# Designing a minibinder for a Hypericibacter thioesterase

How can a binder grip a surface whose side chains are either very small or charged? This site on a thioesterase from Hypericibacter presents that problem: an alanine-rich helix, bordered by charged residues and loops. Covering nonpolar patches is generally favorable, while burying a charge without a partner is costly.

Target sequence, possibly one domain of the protein: MSRRIYFEGEVRTEWIDEFGHMGYLDYQRVSDIATMAFWEEMNGGRGQEARQDNEFAIVDVHVRYLRELRLGDPLKIATRLVGCDLKRFGLLHEMSSGDKLCATIGFLCLSFHLGERRVRPFAKDVAARLAAALDPEAAQDPSLPACLVPALSWRLPAPSA

Starting binder, a helical protein of 93 residues: GVDDLSPDEMKKILKELEKEMREILEEFENNDELDEDDKIFARVAIEYFIKNVHRLLKKIDEGEDIKELRKELKSMRLTFKYLKELLKAILNN

The predicted pose of the binder on its target:
């Protein structure tokens, strides 16, 4: 499994700008629904208190705007884990309305320990779920945004290597 | 190929994937020389993979779009191959 739908619904009023379309900042804000759902799942579905020292910091964000989204349009957000190693992961969110891709949002992220305010390797259980969530087809996807190419080399080290 | 699998054939493949992962987990649990952290890693990874197998089995039973189900199965088989190789490397180290 490599691709999950983390949001399925309709474009909401609070996401619409004065021109009647989803605002350019709201694409990123709305994609965060999927980022947070993904991260909660990687932490085993436990609440924020259980994971507060095992968080992430976003270091790069890339948005491609392909089609407008209007109030009430059907909206799905599919998320792909493009790569991960002991301390980094790369996500691609694909926003679609019906069968039409409307935007992609790429995130490059670091494992971040809140209490120490430093980059740290993922907790063991988080790393295990990330390994099992990795999208094995990302390296072969010609539509993968260039900003995520660095994440294609990120893999958990095999002990025999 | 995957593109022409029936729902019953997809379920059979998924059940075989689950069986293989449970066998690998048993290998980890029965190996008294492995680091406990490696056993925890394997258990969590395999349980999460199996959760996703059950999720796809449920989608098949609910009659979701067969073309989308086949894509999910193809992706899951590739994830299985990657995860199996990683876990076997840990076992043999």
């Amino acid at each position: 499994m490599s691709r999950r739908i983390y949001f399925e619904g309709e474009v909401r009023t609070e996401w619409i700008d004065e021109f009647g379309h989803m605002g350019y900042l709201d694409y990123q804000r709305v994609s965060d629904i999927a980022t947070m759902a993904f991260w909660e799942e990687m932490n085993g579905g436990r609440g924020q208190e259980a994971r507060q020292d095992n968080e992430f910091a976003i270091v790069d964000v890339h948005v491609r705007y392909l089609r407008e989204l209007r109030l009430g349009d059907p909206l799905k957000i599919a998320t792909r884990l493009v790569g991960c190693d002991l301390k980094r992961f790369g996500l691609l969110h694909e926003m679609s309305s019906g069968d039409k891709l409307c935007a992609t949002i790429g995130f490059l992220c670091l494992s971040f320990h809140l209490g120490e305010r430093r980059v740290r390797p993922f907790a063991k259980d988080v790393a295990a779920r990330l390994a099992a969530a990795l999208d094995p087809e990302a390296a072969q996807d010609p539509s993968l945004p260039a900003c995520l190419v660095p994440a294609l080399s990120w893999r958990l080290p095999a002990p025999s290597a | 190929g995957v593109d022409d699998l029936s729902p019953d054939e997809m379920k059979k493949i998924l059940k075989e994937l689950e069986k293989e992962m449970r066998e690998i987990l048993e290998e980890f649990e029965n190996n008294d020389e492995l680091d406990e952290d490696d056993k925890i890693f394997a258990r969590v990874a395999i349980e999460y993979f199996i959760k996703n197998v059950h999720r796809l089995l449920k989608k098949i039973d609910e009659g979701e779009d067969i073309k989308e189900l086949r894509k999910e199965l193809k992706s899951m088989r590739l994830t299985f191959k990657y995860l199996k190789e990683l876990l076997k490397a840990i076992l043999n180290n």

All structures and outcomes here are computed, and none has been tested experimentally. Each round applies several mutations to the incumbent, the best binder so far, and compares the variant with it.

## The target's alanine-rich helix and its borders

Problem: Assess whether F41H, V44D and S75H damage predicted binding.

Solution: They do; predicted binding suffers badly. In the starting binder, Phe41 covers target Ala127, Ala128 and Leu156, Val44 meets target Asp125, Ala128 and Arg129, and Ser75 hydrogen-bonds to target Ser2. The variant has no reliable placement. Adding polarity over the alanines, with a negative charge near Asp125, may be costly.

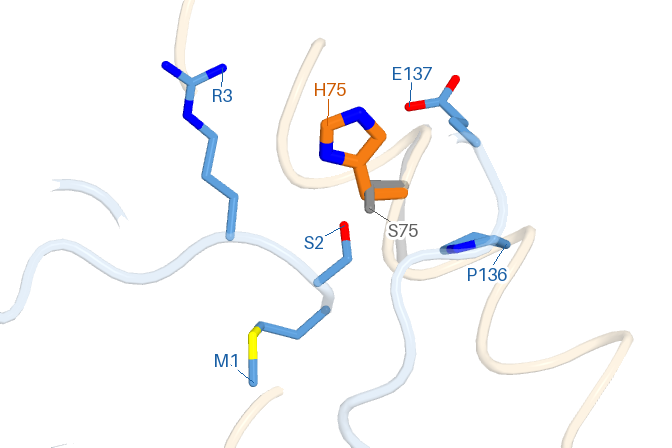
S75H, laid onto the incumbent's pose near target Met1, Ser2 and Pro136, with the old side chain gray, the new one orange and target residues blue. The close-ups each come from a single predicted structure, whose polar contacts are dashed; the text follows the consensus of the predictions, so the two can differ.

Problem: True or false: F41Y, L78Y, T79I and N93Q weaken predicted binding.

Solution: True, it becomes far weaker. Leu78 ordinarily rests on target Pro136 and Glu137, while Thr79 touches target Ala132 and hydrogen-bonds to the Met1 backbone. Isoleucine cannot form that side-chain bond, but without a trustworthy pose the cause stays open.

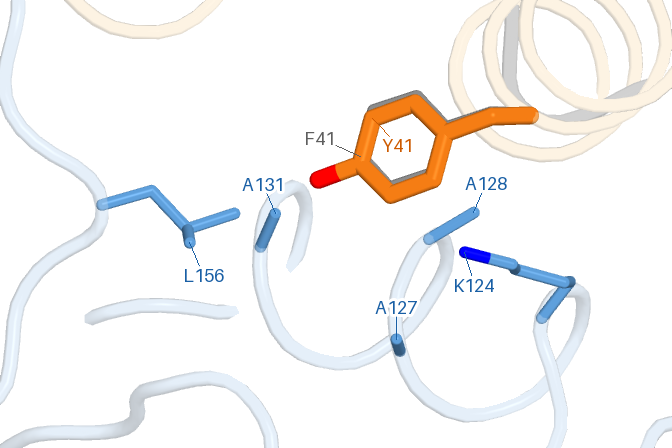
F41Y beside target Ala127, Ala128 and Leu156.

Problem: Would the binder be expected to bind better or worse after F41L, V44T, T79G and L86A?

Solution: Much worse, apparently, and its position becomes uncertain. These mutations shrink or add polarity to side chains facing the target's alanines. Glycine may also loosen the binder's third helix.

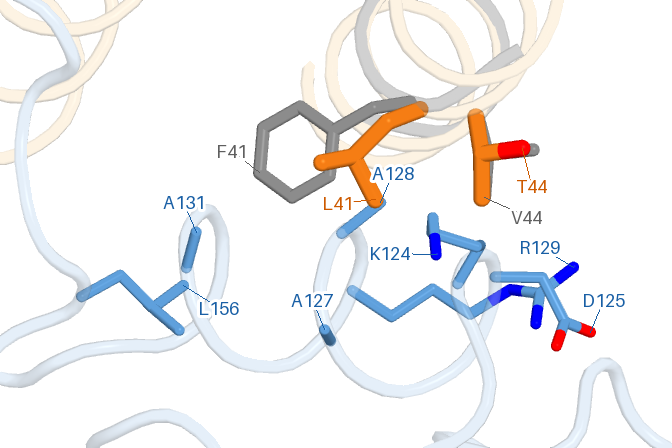
F41L and V44T, laid onto the incumbent's pose near target Asp125, Ala128 and Leu156.

Problem: Assess whether D37K, F41M, S75H and L78V harm modelled binding.

Solution: They do, severely, and no dependable pose emerges. Asp37 lies against target Lys124, so lysine here could bring repulsion. The binder also gives up its ring at 41 and some reach at 78.

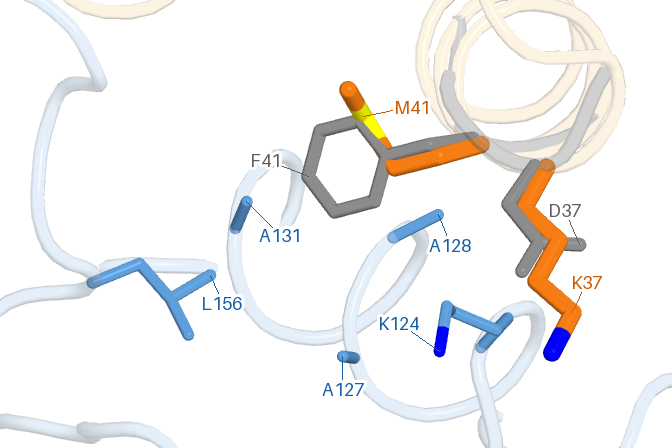
F41M and D37K, laid onto the incumbent's pose near target Lys124, Ala128 and Leu156.

Problem: True or false: F41Y, L83F, L86H and A89V make a weaker binder in the prediction.

Solution: True, much weaker. Tyr41 keeps the phenylalanine's contacts and adds target Pro157, Phe83 shifts from target Ala132 to Ala131, and His86 meets target Arg155 and Leu156. However, binder Tyr82 loses target Ala131 and Leu134, and binder Ile90 loses target Pro159. The new bulk may unseat the third helix.

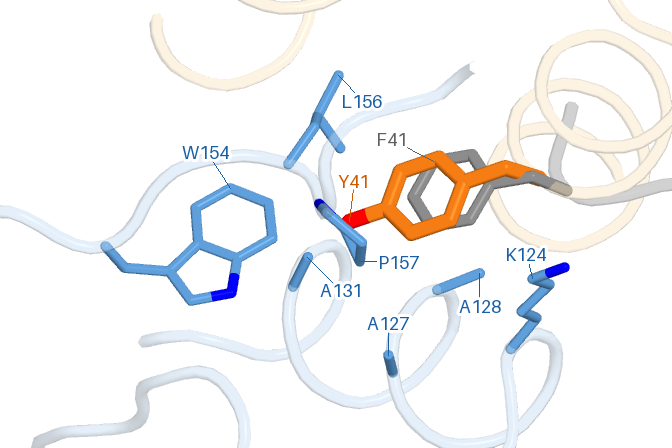
F41Y beside target Ala127, Ala128, Leu156 and Pro157.

Problem: Would predicted binding be better or worse after F41A, A45I, L78F and A89L?

Solution: Far worse, with no clear docking position. Alanine at 41 removes the ring, while isoleucine at 45 adds bulk where a methyl group already reaches target Ala128. A gap and crowding are both plausible.

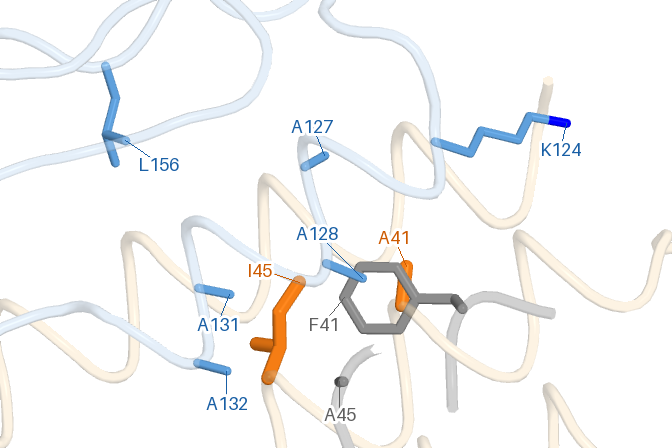
F41A and A45I beside target Ala128, Ala132 and Leu156.

Problem: Assess whether F41L, M76N and L78A damage computed binding.

Solution: They do; it falls sharply. Leu41 only grazes target Ala128, and Ala78 scarcely reaches target Pro136 and Glu137. Asn76 still touches target Met1, but binder Thr79 loses its hydrogen bond there. Although binder Tyr82 gains target Pro136, the smaller side chains seem to leave too much uncovered.

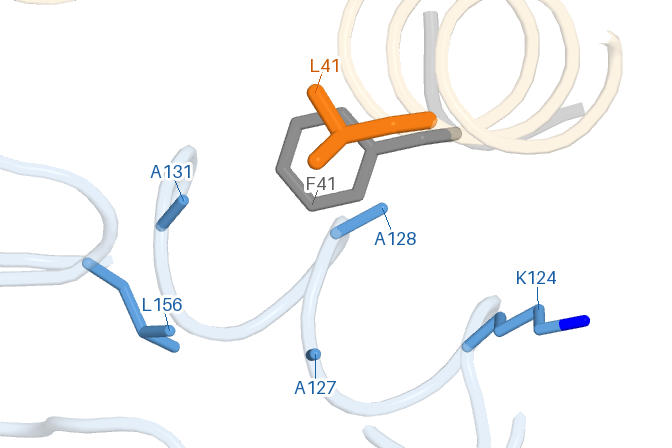
F41L beside target Ala127, Ala128 and Leu156.

Problem: True or false: L83F, L86S, A89M and N93K lower predicted affinity.

Solution: True, greatly, and the variant cannot be placed reliably. Of the original residues, only Leu83 sits firmly on the target, at Ala132; the others brush the target's tail. Crowding at 83 or polarity at 86 could contribute.

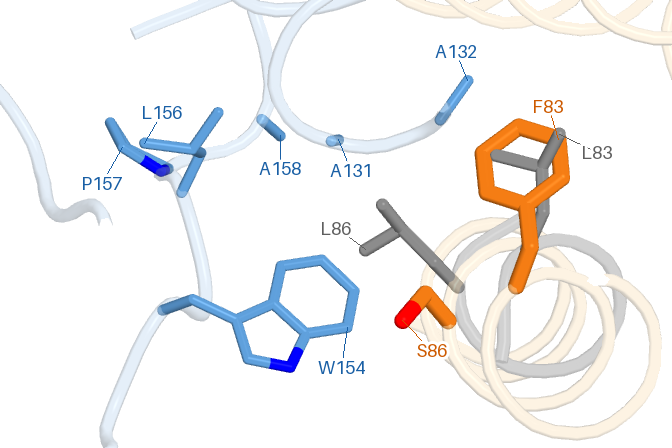
L83F and L86S beside target Ala131, Ala132 and Leu156.

## The surface from target Glu41 to Asp125

Problem: Would the binder be expected to bind better or worse after Y48F, F80M and L87F?

Solution: Better, and this variant becomes the incumbent. Phe48 gives up the tyrosine's hydrogen bond to target Glu41, yet keeps its packing against target Glu41, Met42, Arg129, Ala132 and Ala133 and adds Met1. The ring thus seems more important than the hydroxyl. Binder Lys74 also gains a salt bridge to target Glu137. Met80 and Phe87 make no lasting target contact but could help through the fold, so the credit cannot be assigned.

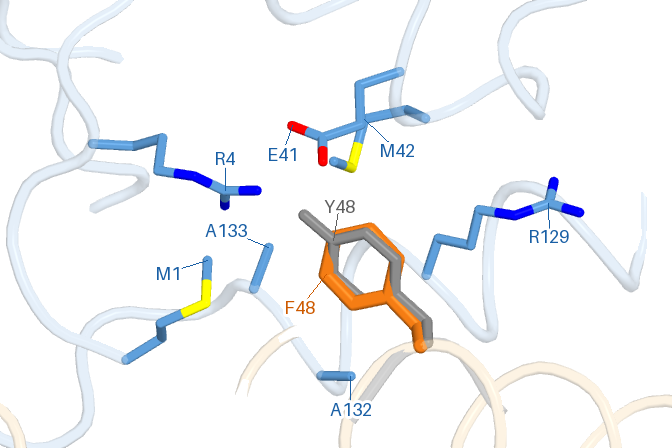
Y48F among target Glu41, Met42, Arg129, Ala132 and Ala133.

Problem: Assess whether D37E, V44S, F48Y and R55E damage predicted binding.

Solution: They do; predicted binding suffers. Tyr48 regains its hydrogen bond, Ser44 retains only target Asp125, and Glu37 stays on target Lys124. Glu55 removes a positive charge near target Arg4 but also loses that contact. Apparently the restored bond and relieved repulsion do not offset the other changes.

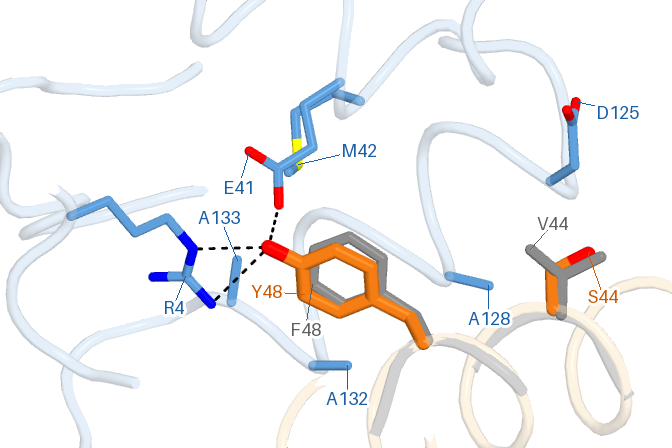
F48Y and V44S beside target Glu41, Met42, Asp125 and Ala128.

Problem: True or false: D35S, V44A, L69A and L86I weaken modelled binding.

Solution: False, it becomes stronger, and all four mutations join the incumbent. Ala44 keeps only target Asp125, and Ile86 keeps target Leu156 but drops Pro157. Meanwhile, binder Ile40 settles against target Lys124 and Asp125, and binder Phe41 leaves Lys124. A small residue at 44 may permit this shift, though Ser44 also brought Ile40 onto Asp125 in a losing variant. Ser35 and Ala69 have no persistent target contact, and the gain remains only partly explained.

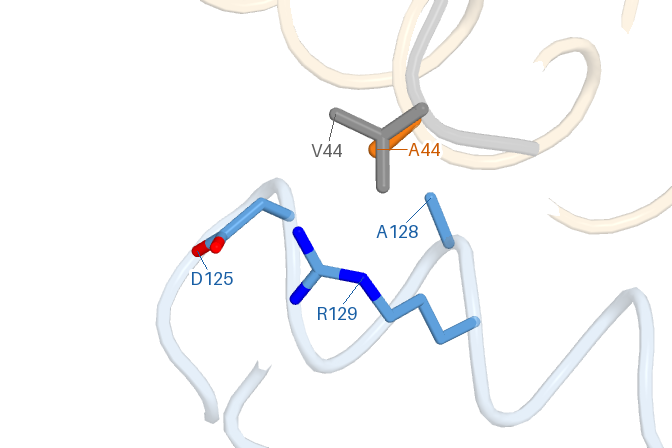
V44A beside target Asp125, Ala128 and Arg129.

## The target's loops and helix edges

Problem: Would computed binding be better or worse after D32P, D37E and Y82R?

Solution: Worse. Tyr82 lies against target Ala131, Leu134 and Arg155 and hydrogen-bonds to the Leu156 backbone, whereas Arg82 merely skims Leu134 and Pro157. Binder Phe41 also loses target Leu156. A flexible, charged chain probably fits here less well than a ring, though the other mutations may contribute.

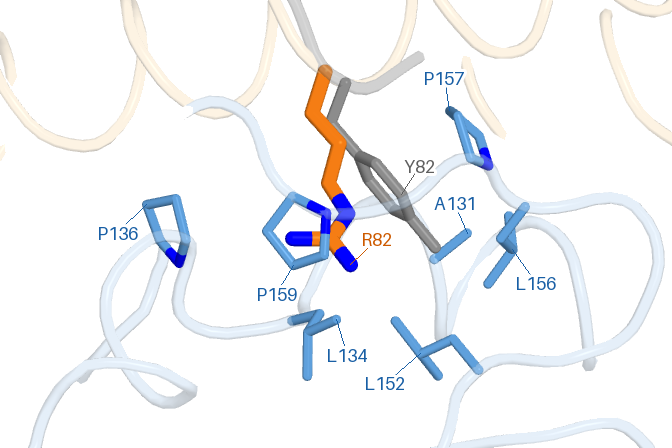
Y82R beside target Ala131, Leu134, Leu156 and Pro157.

Problem: Assess whether E72D, S75Q, M76A and I86E harm predicted binding.

Solution: They do, heavily, leaving no credible pose. Ala76 shortens the side chain that rests on target Met1, and Glu86 replaces a nonpolar partner of target Leu156 with a charge. Either could cost hydrophobic contact.

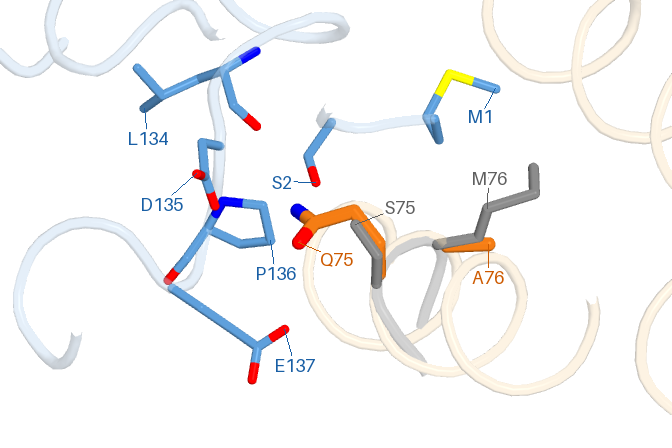
S75Q and M76A, laid onto the incumbent's pose near target Met1, Ser2 and Pro136.

Problem: True or false: F48A, K74R and L83Q reduce predicted affinity.

Solution: True, drastically, and the binding position is unresolved. Arginine could in principle preserve the salt bridge to target Glu137. Likelier problems are removing the ring at 48 and putting a polar amide against target Ala131 and Ala132.

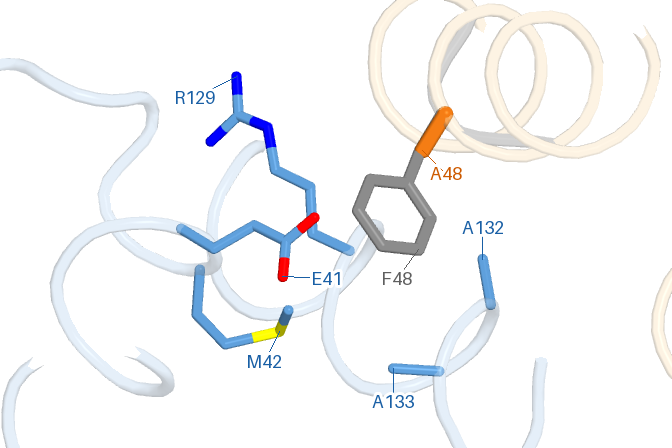
F48A, laid onto the incumbent's pose near target Met42, Arg129 and Ala132.

Problem: Would the binder be expected to bind better or worse after I40E, F41T, N52Y and M76E?

Solution: Far worse, with no settled placement. Three nonpolar contacts become polar or charged, including one beside target Asp125. The binder also loses Asn52, which touches target Met1 and hydrogen-bonds to Arg4. Any of these could matter.

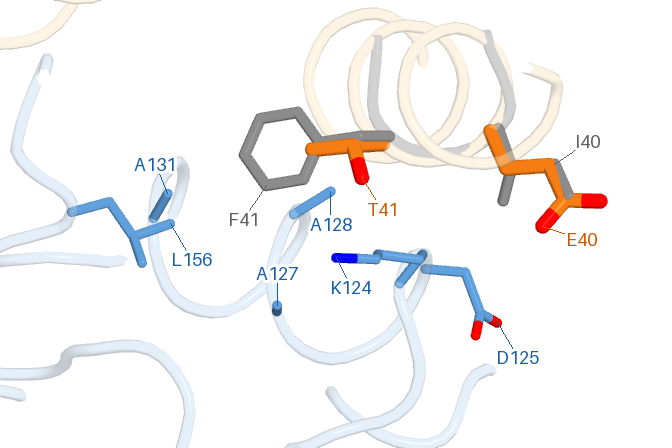
F41T and I40E, laid onto the incumbent's pose near target Lys124, Asp125 and Ala128.

Problem: Assess whether F41Q, A44Y, T79I and L83V damage modelled binding.

Solution: They do; it drops steeply, and no convincing complex forms. Glutamine is a polar substitute for Phe41, tyrosine may crowd target Asp125, and valine may fall short of the target alanines that Leu83 covers.

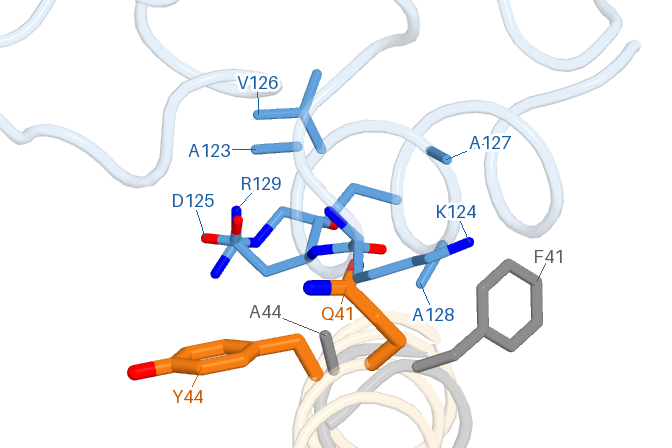
F41Q and A44Y, laid onto the incumbent's pose near target Asp125, Ala127 and Ala128.

Problem: True or false: I40M, F41L and L78I weaken predicted binding.

Solution: True, it becomes much weaker. Leu41 keeps target Ala128 but loses Ala127 and Leu156, Met40 loses target Lys124, and binder Tyr82 loses target Leu134. Ile78 preserves its contacts, and binder Asp37 even gains a salt bridge to Lys124. Being hydrophobic seems insufficient; shape matters too.

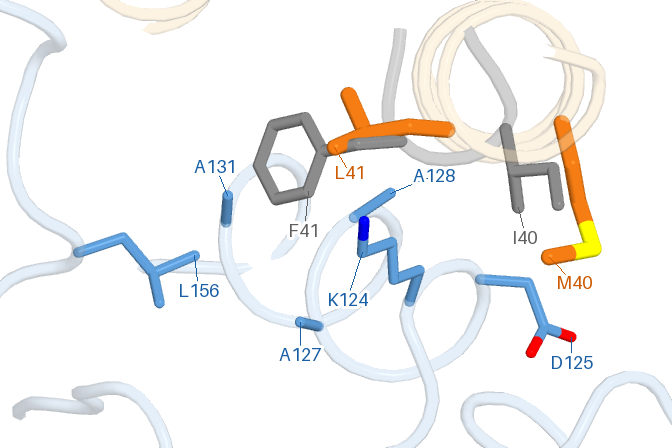
F41L and I40M beside target Lys124, Asp125, Ala128 and Leu156.

Problem: Would predicted binding be better or worse after E26K, F28V, D37E and S75T?

Solution: Much worse. Glu37 and Thr75 keep their predecessors' contacts, and positions 26 and 28 stay off the target, although binder Phe41 loses target Leu156. The contacts explain little of so large a drop; F28V might disturb the binder's fold.

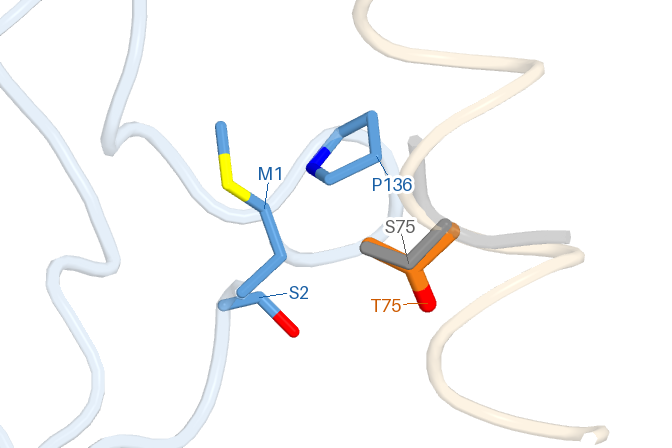
S75T beside target Met1, Ser2 and Pro136.

## What this target wants from a binder

The best design carries Y48F, F80M and L87F together with D35S, V44A, L69A and L86I. It has a confidently modelled interface and is predicted to bind better than the starting binder.

Its sequence: GVDDLSPDEMKKILKELEKEMREILEEFENNDELSEDDKIFARAAIEFFIKNVHRLLKKIDEGEDIKEARKELKSMRLTMKYLKEIFKAILNN

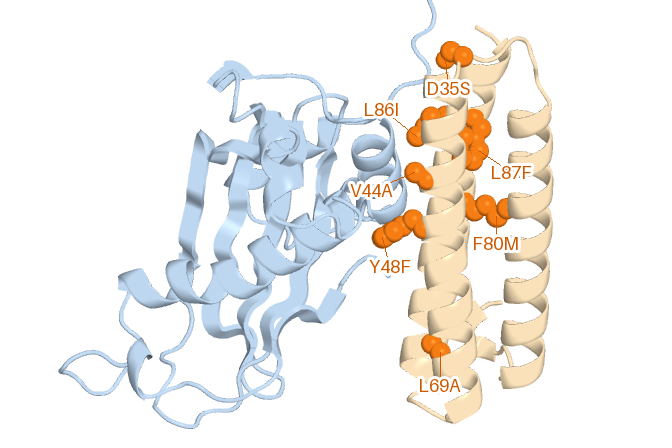
The final complex, with the target pale blue, the binder pale orange and side chains that differ from the start as orange spheres.

No mutation is tested alone, so preferences at single positions are inferences. The predictions favor three aromatic rings on the binder: Phe41 over target Ala127, Ala128 and Leu156; Phe48 between target Met42 and the alanine-rich helix; and Tyr82 along target Ala131, Leu134 and Arg155. Every variant that replaces Phe41 fares far worse.

Around these rings, the predictions favor small alanines at binder positions 44 and 45, and nonpolar Ile40, Met76, Leu78, Leu83 and Ile86, with Thr79 against target Ala132. At the rim, binder Asp37, Asn52 and Lys74 suit target Lys124, Arg4 and Glu137, respectively.

They disfavor shrinking the rings, adding bulk against the target's helix, and placing polar or charged groups on its nonpolar patches. An extra hydrogen bond or salt bridge does not appear to repay lost packing.